The binder covers a mostly helical surface of FlgC, a protein of the bacterial flagellar basal-body rod. Helices from both ends of the target chain form a nonpolar strip bordered by charged residues, with a short stretch of strand and loop alongside. The 67-residue minibinder lays two helices against this surface.

Target sequence: MDLDRALTISAAGMRAQSARLRVVAENIANRESTGTTPGAEAYRRKTVTFGNRLDRALGTETVRVSRVGRDRSEMPTRFDPSHPAADANGYVSLPNVDSMVETMDMREAQRSYNANLAVLDITRGMLSRAIESLR

Starting binder: GKEEKLKKFVKEAMKIIREIIKIIDEIKEVLANADSVSDDEADRKLEKKVLELKAAVKKLKEAIKNN

Predicted starting complex, target first:
């Protein structure tokens, strides 16, 4: 594995996972974000789709976020007729965000980000030691 | 002489390696600050640094090959 290939793959992985972390953080921040007008839909969970991009100069694939979408699963509801977003039947749309799912996604993204960062740090350390041995 | 050529090569290689280390540090900074800019800007900045990295590694490979 070439030096530039290893660094490029790791940097792309860090970028992809940082974008995933941002989406997860938004879902968590909006896990209780209801609408403000009668019958309005609550915050709908965002999703991330990963893809691979072939780097012809390196002869390898790097991971990237190919799409940020919305989770189309059914929105939970709660009976709360006094709520500003209650529909005509007294029901309020709630976000389809599960805090445990988001927390697990966050931990996985953090672990992957840190693994790629470790490659950058190891490589940087090897180069620094090479300079020290040439002095 | 032969010793003089080796010293010149080592000086050149060390310069290029320091450049690569600087680029790695800049890549880490771009990624650490990705939240403070748009996704498009973060991607553009990262791609620019990756191209600089490829050019610096190419210089190092050529310096080694010629010595």
């Amino acid at each position: 594995m070439d030096l530039d290939r290893a660094l490029t793959i790791s940097a792309a992985g860090m970028r992809a996972q940082s974008a995933r972390l941002r989406v997860v953080a938004e879902n968590i921040a909006n896990r209780e974000s209801t609408g403000t007008t009668p019958g309005a839909e609550a915050y709908r969970r965002k999703t991330v789709t990963f893809g691979n991009r072939l780097d012809r100069a390196l002869g390898t694939e790097t991971v990237r976020v190919s799409r940020v979408g919305r989770d189309r699963s059914e929105m939970p509801t709660r009976f709360d007729p006094s709520h500003p977003a209650a529909d005509a039947n007294g029901y309020v749309s709630l976000p389809n965000v599960d805090s445990m799912v988001e927390t697990m996604d966050m931990r996985e993204a953090q672990r992957s980000y840190n693994a790629n960062l470790a490659v950058l740090d190891i490589t940087r350390g090897m180069l620094s030691r090479a300079i020290e041995s040439l002095r | 002489g032969k010793e003089e050529k080796l010293k010149k090569f080592v000086k050149e290689a060390m310069k290029i390696i320091r450049e690569i280390i600087k680029i790695i540090d800049e890549i880490k900074e771009v990624l650490a600050n990705a939240d403070s800019v748009s996704d498009d800007e973060a991607d553009r900045k990262l791609e620019k640094k990756v191209l600089e990295l490829k050019a610096a590694v190419k210089k190092l490979k050529e310096a080694i090959k010629n010595n």

All structures and changes in binding described here are a computer model's predictions, not measurements. Each variant is built from and compared with the parent sequence, meaning the best design so far, and mutated positions always belong to the binder.

## Position 57

The first mutation is V to N at position 57, where the second helix rests against target L3 and D4. The predicted effect is strongly negative, and no reliable binding arrangement emerges. A polar amide probably suits the target leucine less well than valine does.

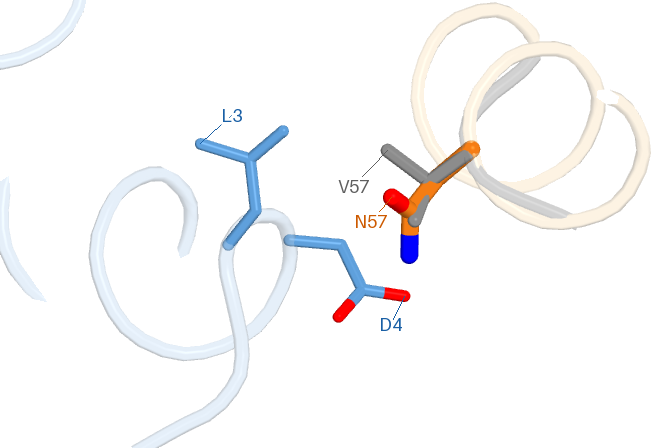
V to N at position 57 is overlaid on the parent pose, with the old side chain gray, the new one orange, and target L3 and D4 blue. The close-ups each come from a single predicted structure, whose polar contacts are dashed; some don't hold up in repeat predictions, and the text doesn't count them.

## Position 61

One turn along, K to H at position 61 replaces a lysine that forms a salt bridge with target D2. This has a large negative predicted effect. The binder's placement becomes uncertain, perhaps because histidine, shorter and mostly uncharged, cannot sustain the pairing.

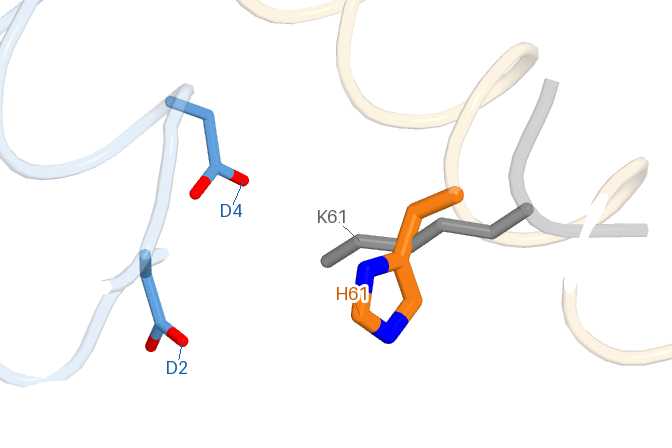
K to H at position 61 is shown with target D2 and D4.

## Positions 47 and 59

This variant combines E to H at position 47 with K to E at position 59, second-helix sites with no consistent target contact. Together, their predicted effect is strongly negative. No dependable complex is modelled, and the contacts neither explain this nor single out either mutation.

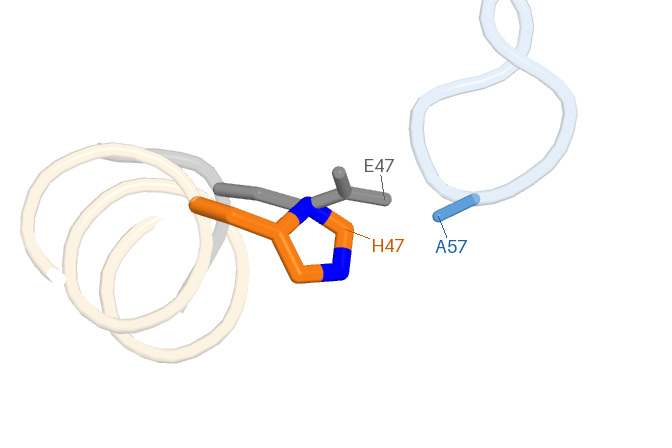
E to H at position 47 appears with target A57.

## Position 31

On the first helix, L to F at position 31 enlarges a side chain nestled against target A11, M14 and R15. The predicted effect is sharply negative. The model cannot place the binder with confidence, suggesting that a rigid ring fits poorly here.

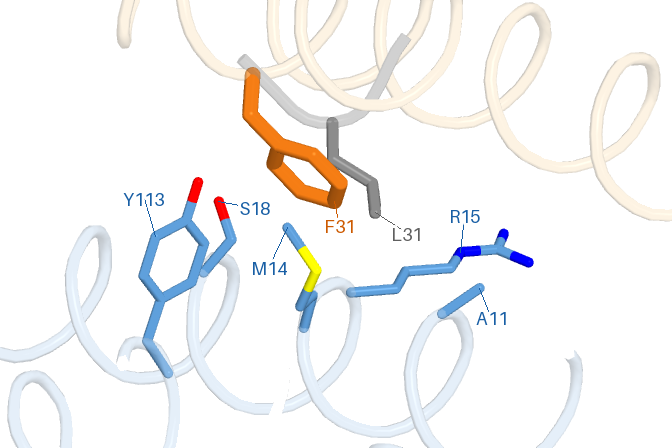
L to F at position 31 is drawn with target A11, M14, R15, S18 and Y113.

## Position 46

L to K at position 46 replaces a leucine that meets target A11 and R15 from the second helix. The predicted effect is negative by a wide margin, with no clear docking arrangement. Lysine would bring positive charge beside the target arginine, a likely source of repulsion.

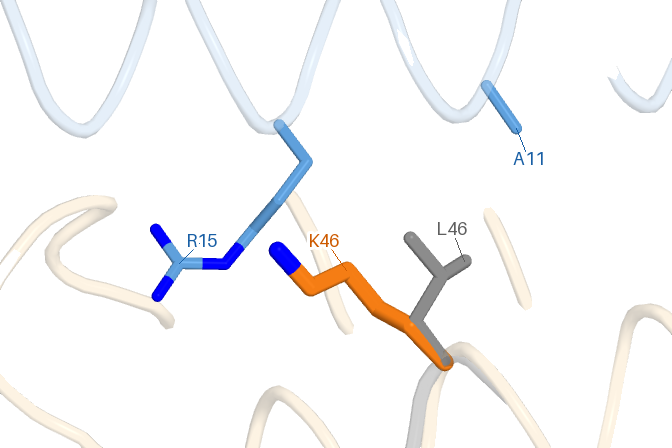
L to K at position 46 is overlaid on the parent pose near target A11 and R15.

## Position 42

A to Y at position 42 puts a bulky ring where alanine only grazes target R15. A large negative effect is predicted. The complex is left unresolved, possibly because there is too little room for tyrosine.

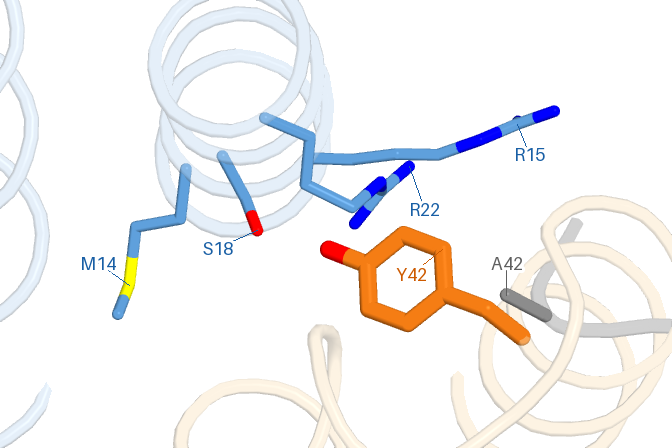
A to Y at position 42 appears with target M14, R15, S18 and R22.

## Position 28

K to N at position 28 removes a lysine that leans on target L117 and pairs with target D121. The predicted effect is strongly negative, and the binder finds no convincing placement. Asparagine probably lacks both the reach and the charge for this role.

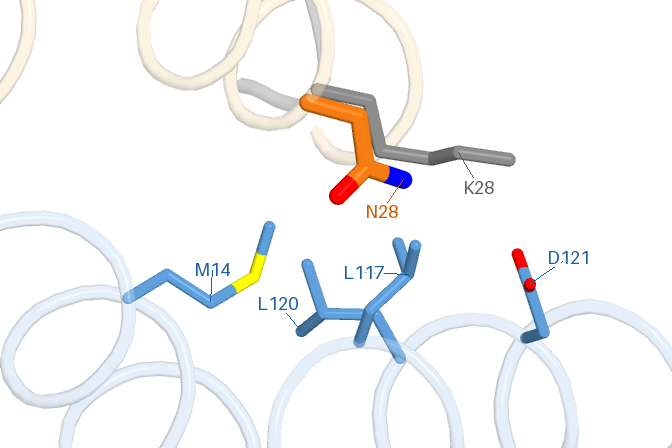
K to N at position 28 is overlaid on the parent pose with target M14, L117, L120 and D121.

## Position 50

V to L at position 50 lengthens a second-helix side chain that touches target T8. The predicted effect is positive, and this variant becomes the parent sequence. Leucine keeps that contact and also reaches target L58, probably filling the space better. Elsewhere, binder K54 trades its salt bridge with target D55 for a hydrogen bond to the backbone of target A57, while binder D39 loses its bridge to target R22.

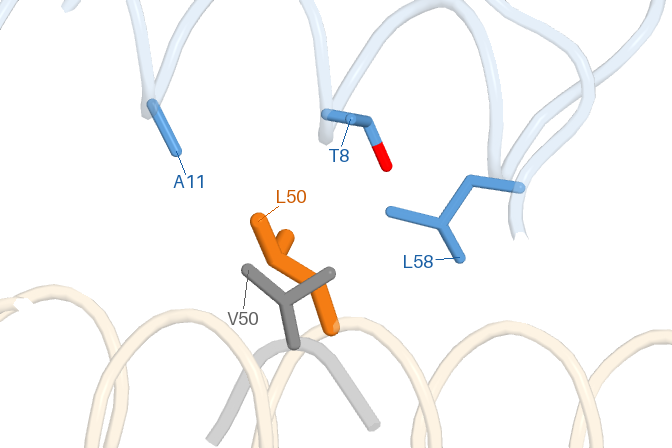
V to L at position 50 is shown with target T8, A11 and L58.

## Position 53

L to R at position 53 replaces a leucine lying against target D4 and L7. The predicted effect is heavily negative, leaving no trustworthy complex. Arginine could in principle pair with the aspartate, but burying its charge against the target leucine likely costs more.

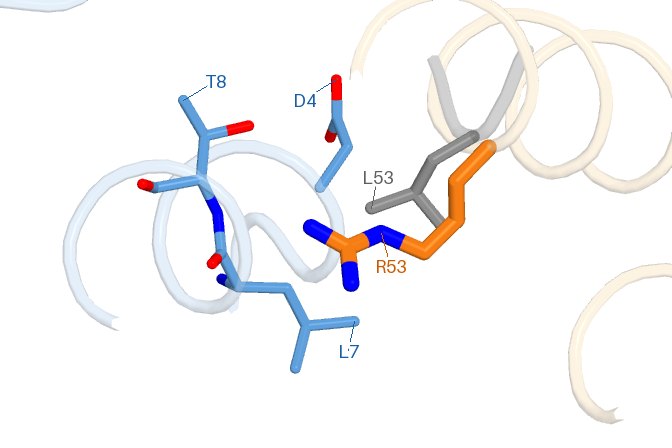
L to R at position 53 is overlaid on the parent pose beside target D4, L7 and T8.

## Position 24

I to E at position 24 introduces an acid where the first helix contacts target L7 and R124. Here the predicted effect is negative. The binder docks differently, with the glutamate forming a salt bridge to target R15 and hydrogen bonds to target S18 and Y113. Its original site presumably favors a nonpolar side chain.

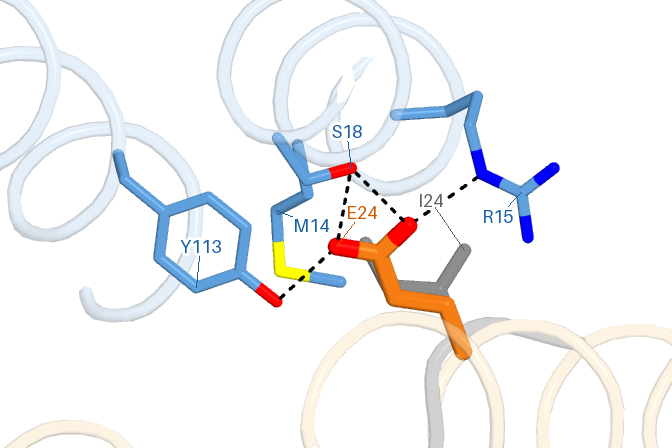
I to E at position 24 is shown with target M14, R15, S18 and Y113, the parent overlaid on the variant's pose.

## Position 18

R to E at position 18 reverses the charge of an arginine that touches target I131 and lies near the similarly charged target R135. The predicted effect is strongly negative, and no reliable arrangement is found. Local charge would seem to favor glutamate, so the contacts offer no clear explanation.

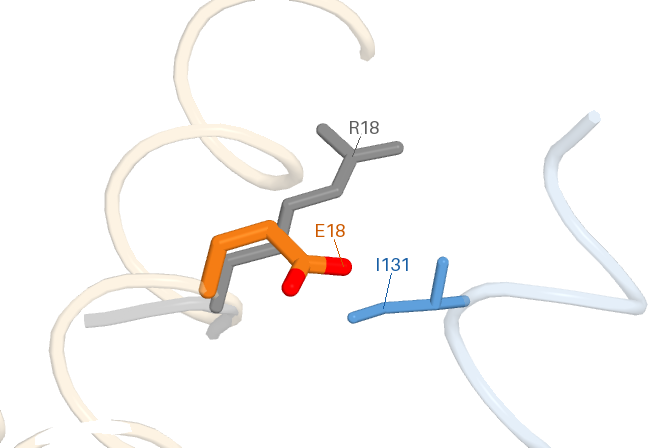
R to E at position 18 is overlaid on the parent pose beside target I131.

## Position 54, aspartate

K to D at position 54 replaces the lysine that hydrogen-bonds to the backbone of target A57 and rests on target L58. The model predicts a large negative effect and cannot settle on a complex. Short, acidic aspartate probably supplies neither the hydrogen bond nor the packing.

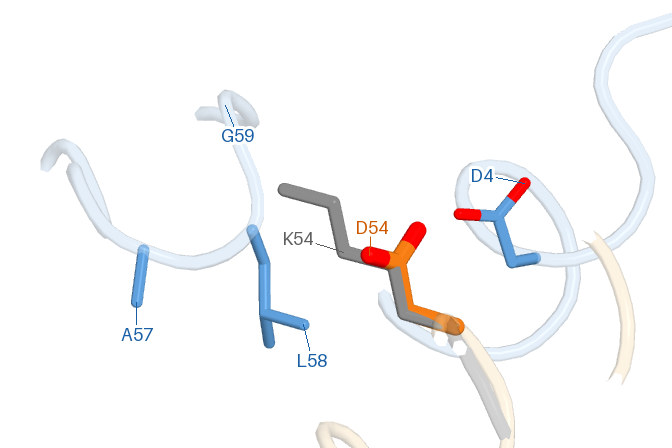
K to D at position 54 is overlaid on the parent pose with target D4, A57, L58 and G59.

## Position 10

Early in the first helix, V to K at position 10 changes a residue touching target L134. The predicted effect is positive, so the mutation joins the parent sequence. Lysine keeps the contact, plausibly through its carbon chain while its charge stays in water. Binder M14 now packs against target I131 and R135, and binder D39 regains its bridge to target R22, so the benefit may be indirect.

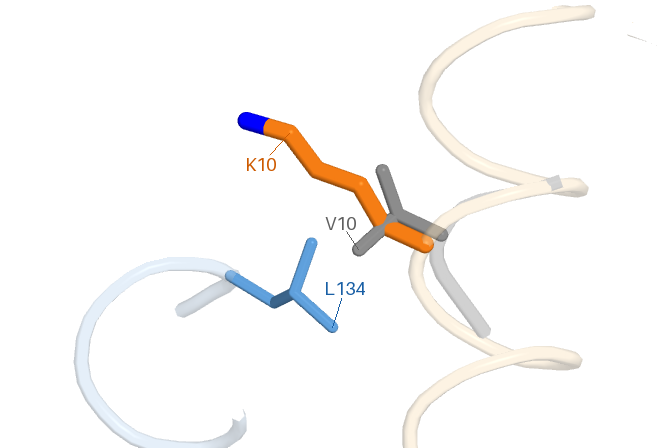
V to K at position 10 appears beside target L134.

## Position 54, methionine

K to M at position 54 replaces a lysine that now packs against target A57 and L58 while still bonding to the A57 backbone. A negative effect is predicted. Methionine preserves the packing but loses the hydrogen bond. Together with the aspartate result, this suggests that the site favors a long side chain ending in a hydrogen-bond donor.

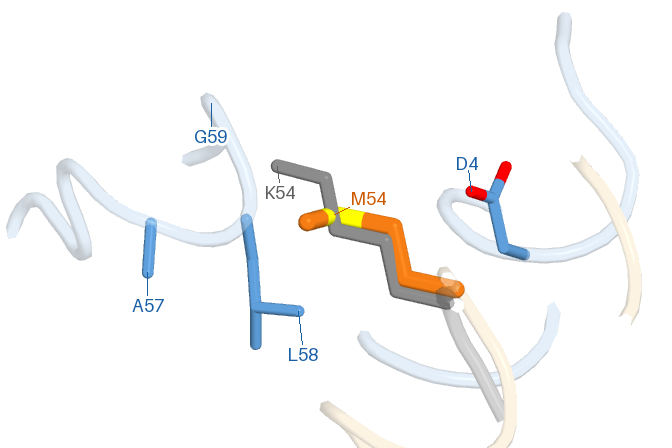
K to M at position 54 is drawn with target D4, A57, L58 and G59.

## Positions 36 and 47

S to K at position 36 accompanies E to H at position 47, and neither original residue steadily contacts the target. Their joint predicted effect is positive, and both enter the parent sequence. Binder K36 makes no lasting contact, whereas binder H47 hydrogen-bonds to target D55 and lies against target L58. Binder K54 stops packing against target A57.

The histidine's contacts are a plausible source of the gain, but no variant tests it alone. Its earlier pairing may have suffered from the mutation at position 59 or from the different parent sequence.

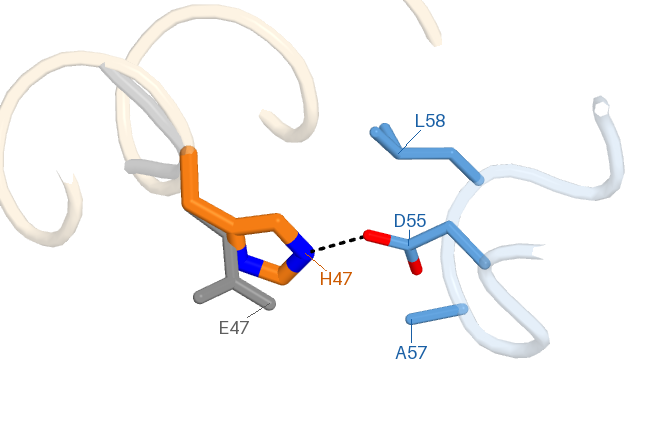
E to H at position 47 is shown with target D55, A57 and L58.

## Positions 21 and 24

This variant pairs I to A at position 21 with I to Y at position 24. Both isoleucines contact target R124, the former also meeting target L127 and the latter target L7. The predicted effect is strongly negative. Alanine only brushes its partners, while tyrosine retains those of its predecessor. Other contacts come and go, with binder K28 leaving target L117 and binder V57 leaving target L3. A cavity, crowding or both could be responsible.

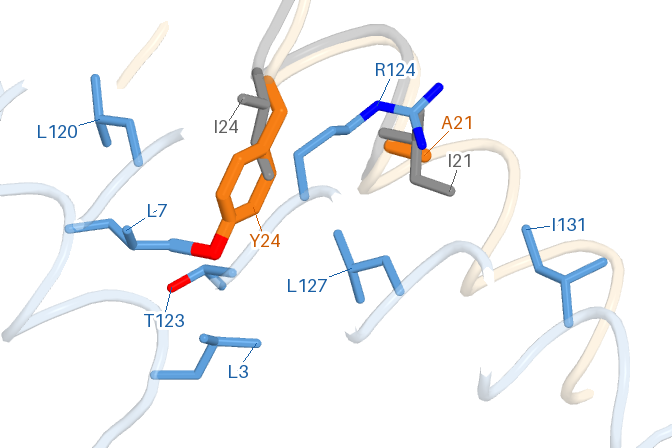
I to A at position 21 and I to Y at position 24 appear with target L3, L7, L120, T123, R124, L127 and I131.

## Position 39

D to Y at position 39 removes an aspartate that forms salt bridges with target R15 and R22, its backbone also bonding to R15. The predicted effect is roughly neutral, and the parent sequence stays unchanged. Tyrosine lies against target R15, A19 and V65 and hydrogen-bonds to the V65 backbone, while binder D43 gains a bridge to target R64. The new contacts appear to offset those lost.

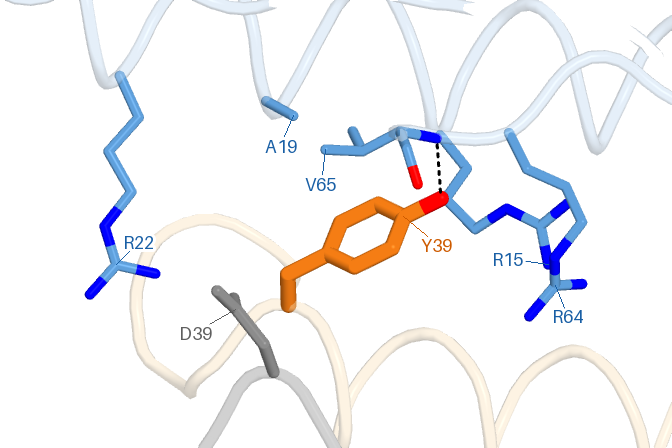
D to Y at position 39 is drawn with target R15, A19, R22, R64 and V65.

## The resulting design

The best design carries V to K at position 10, S to K at position 36, E to H at position 47 and V to L at position 50. Relative to the start, the predicted effect is strongly positive, and the interface is modelled with confidence.

Final binder: GKEEKLKKFKKEAMKIIREIIKIIDEIKEVLANADKVSDDEADRKLHKKLLELKAAVKKLKEAIKNN

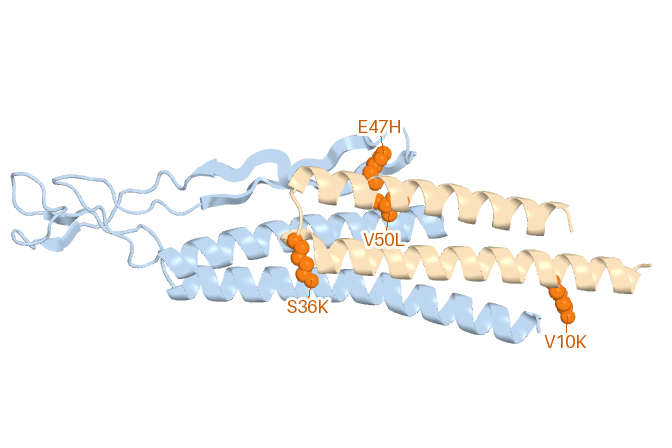
The whole final complex shows the target in pale blue and the binder in pale orange, with side chains that differ from the start as orange spheres.

## What FlgC wants from a binder

The predictions favor an aliphatic core. Binder I17, I20, I21, I24 and L31 supply it from the first helix, and L46, L50, L53 and V57 from the second. Leucine is preferred to valine at position 50, where it reaches target L58.

Around that core, the favored design matches charges: binder D25 with target R124, binder K28 with target D121, binder D39 and D43 with target R15, and binder K61 with target D2. Binder H47 and K54 add hydrogen bonds to the target stretch from D55 to L58. Position 10 does better with lysine than valine, and position 39 accepts tyrosine about as well as aspartate.

The predictions argue against charged or polar replacements at binder positions 24, 46, 53 and 57, and against aromatic rings at 31 and 42. They also favor keeping the binder's arginine at 18 and its lysines at 28, 54 and 61.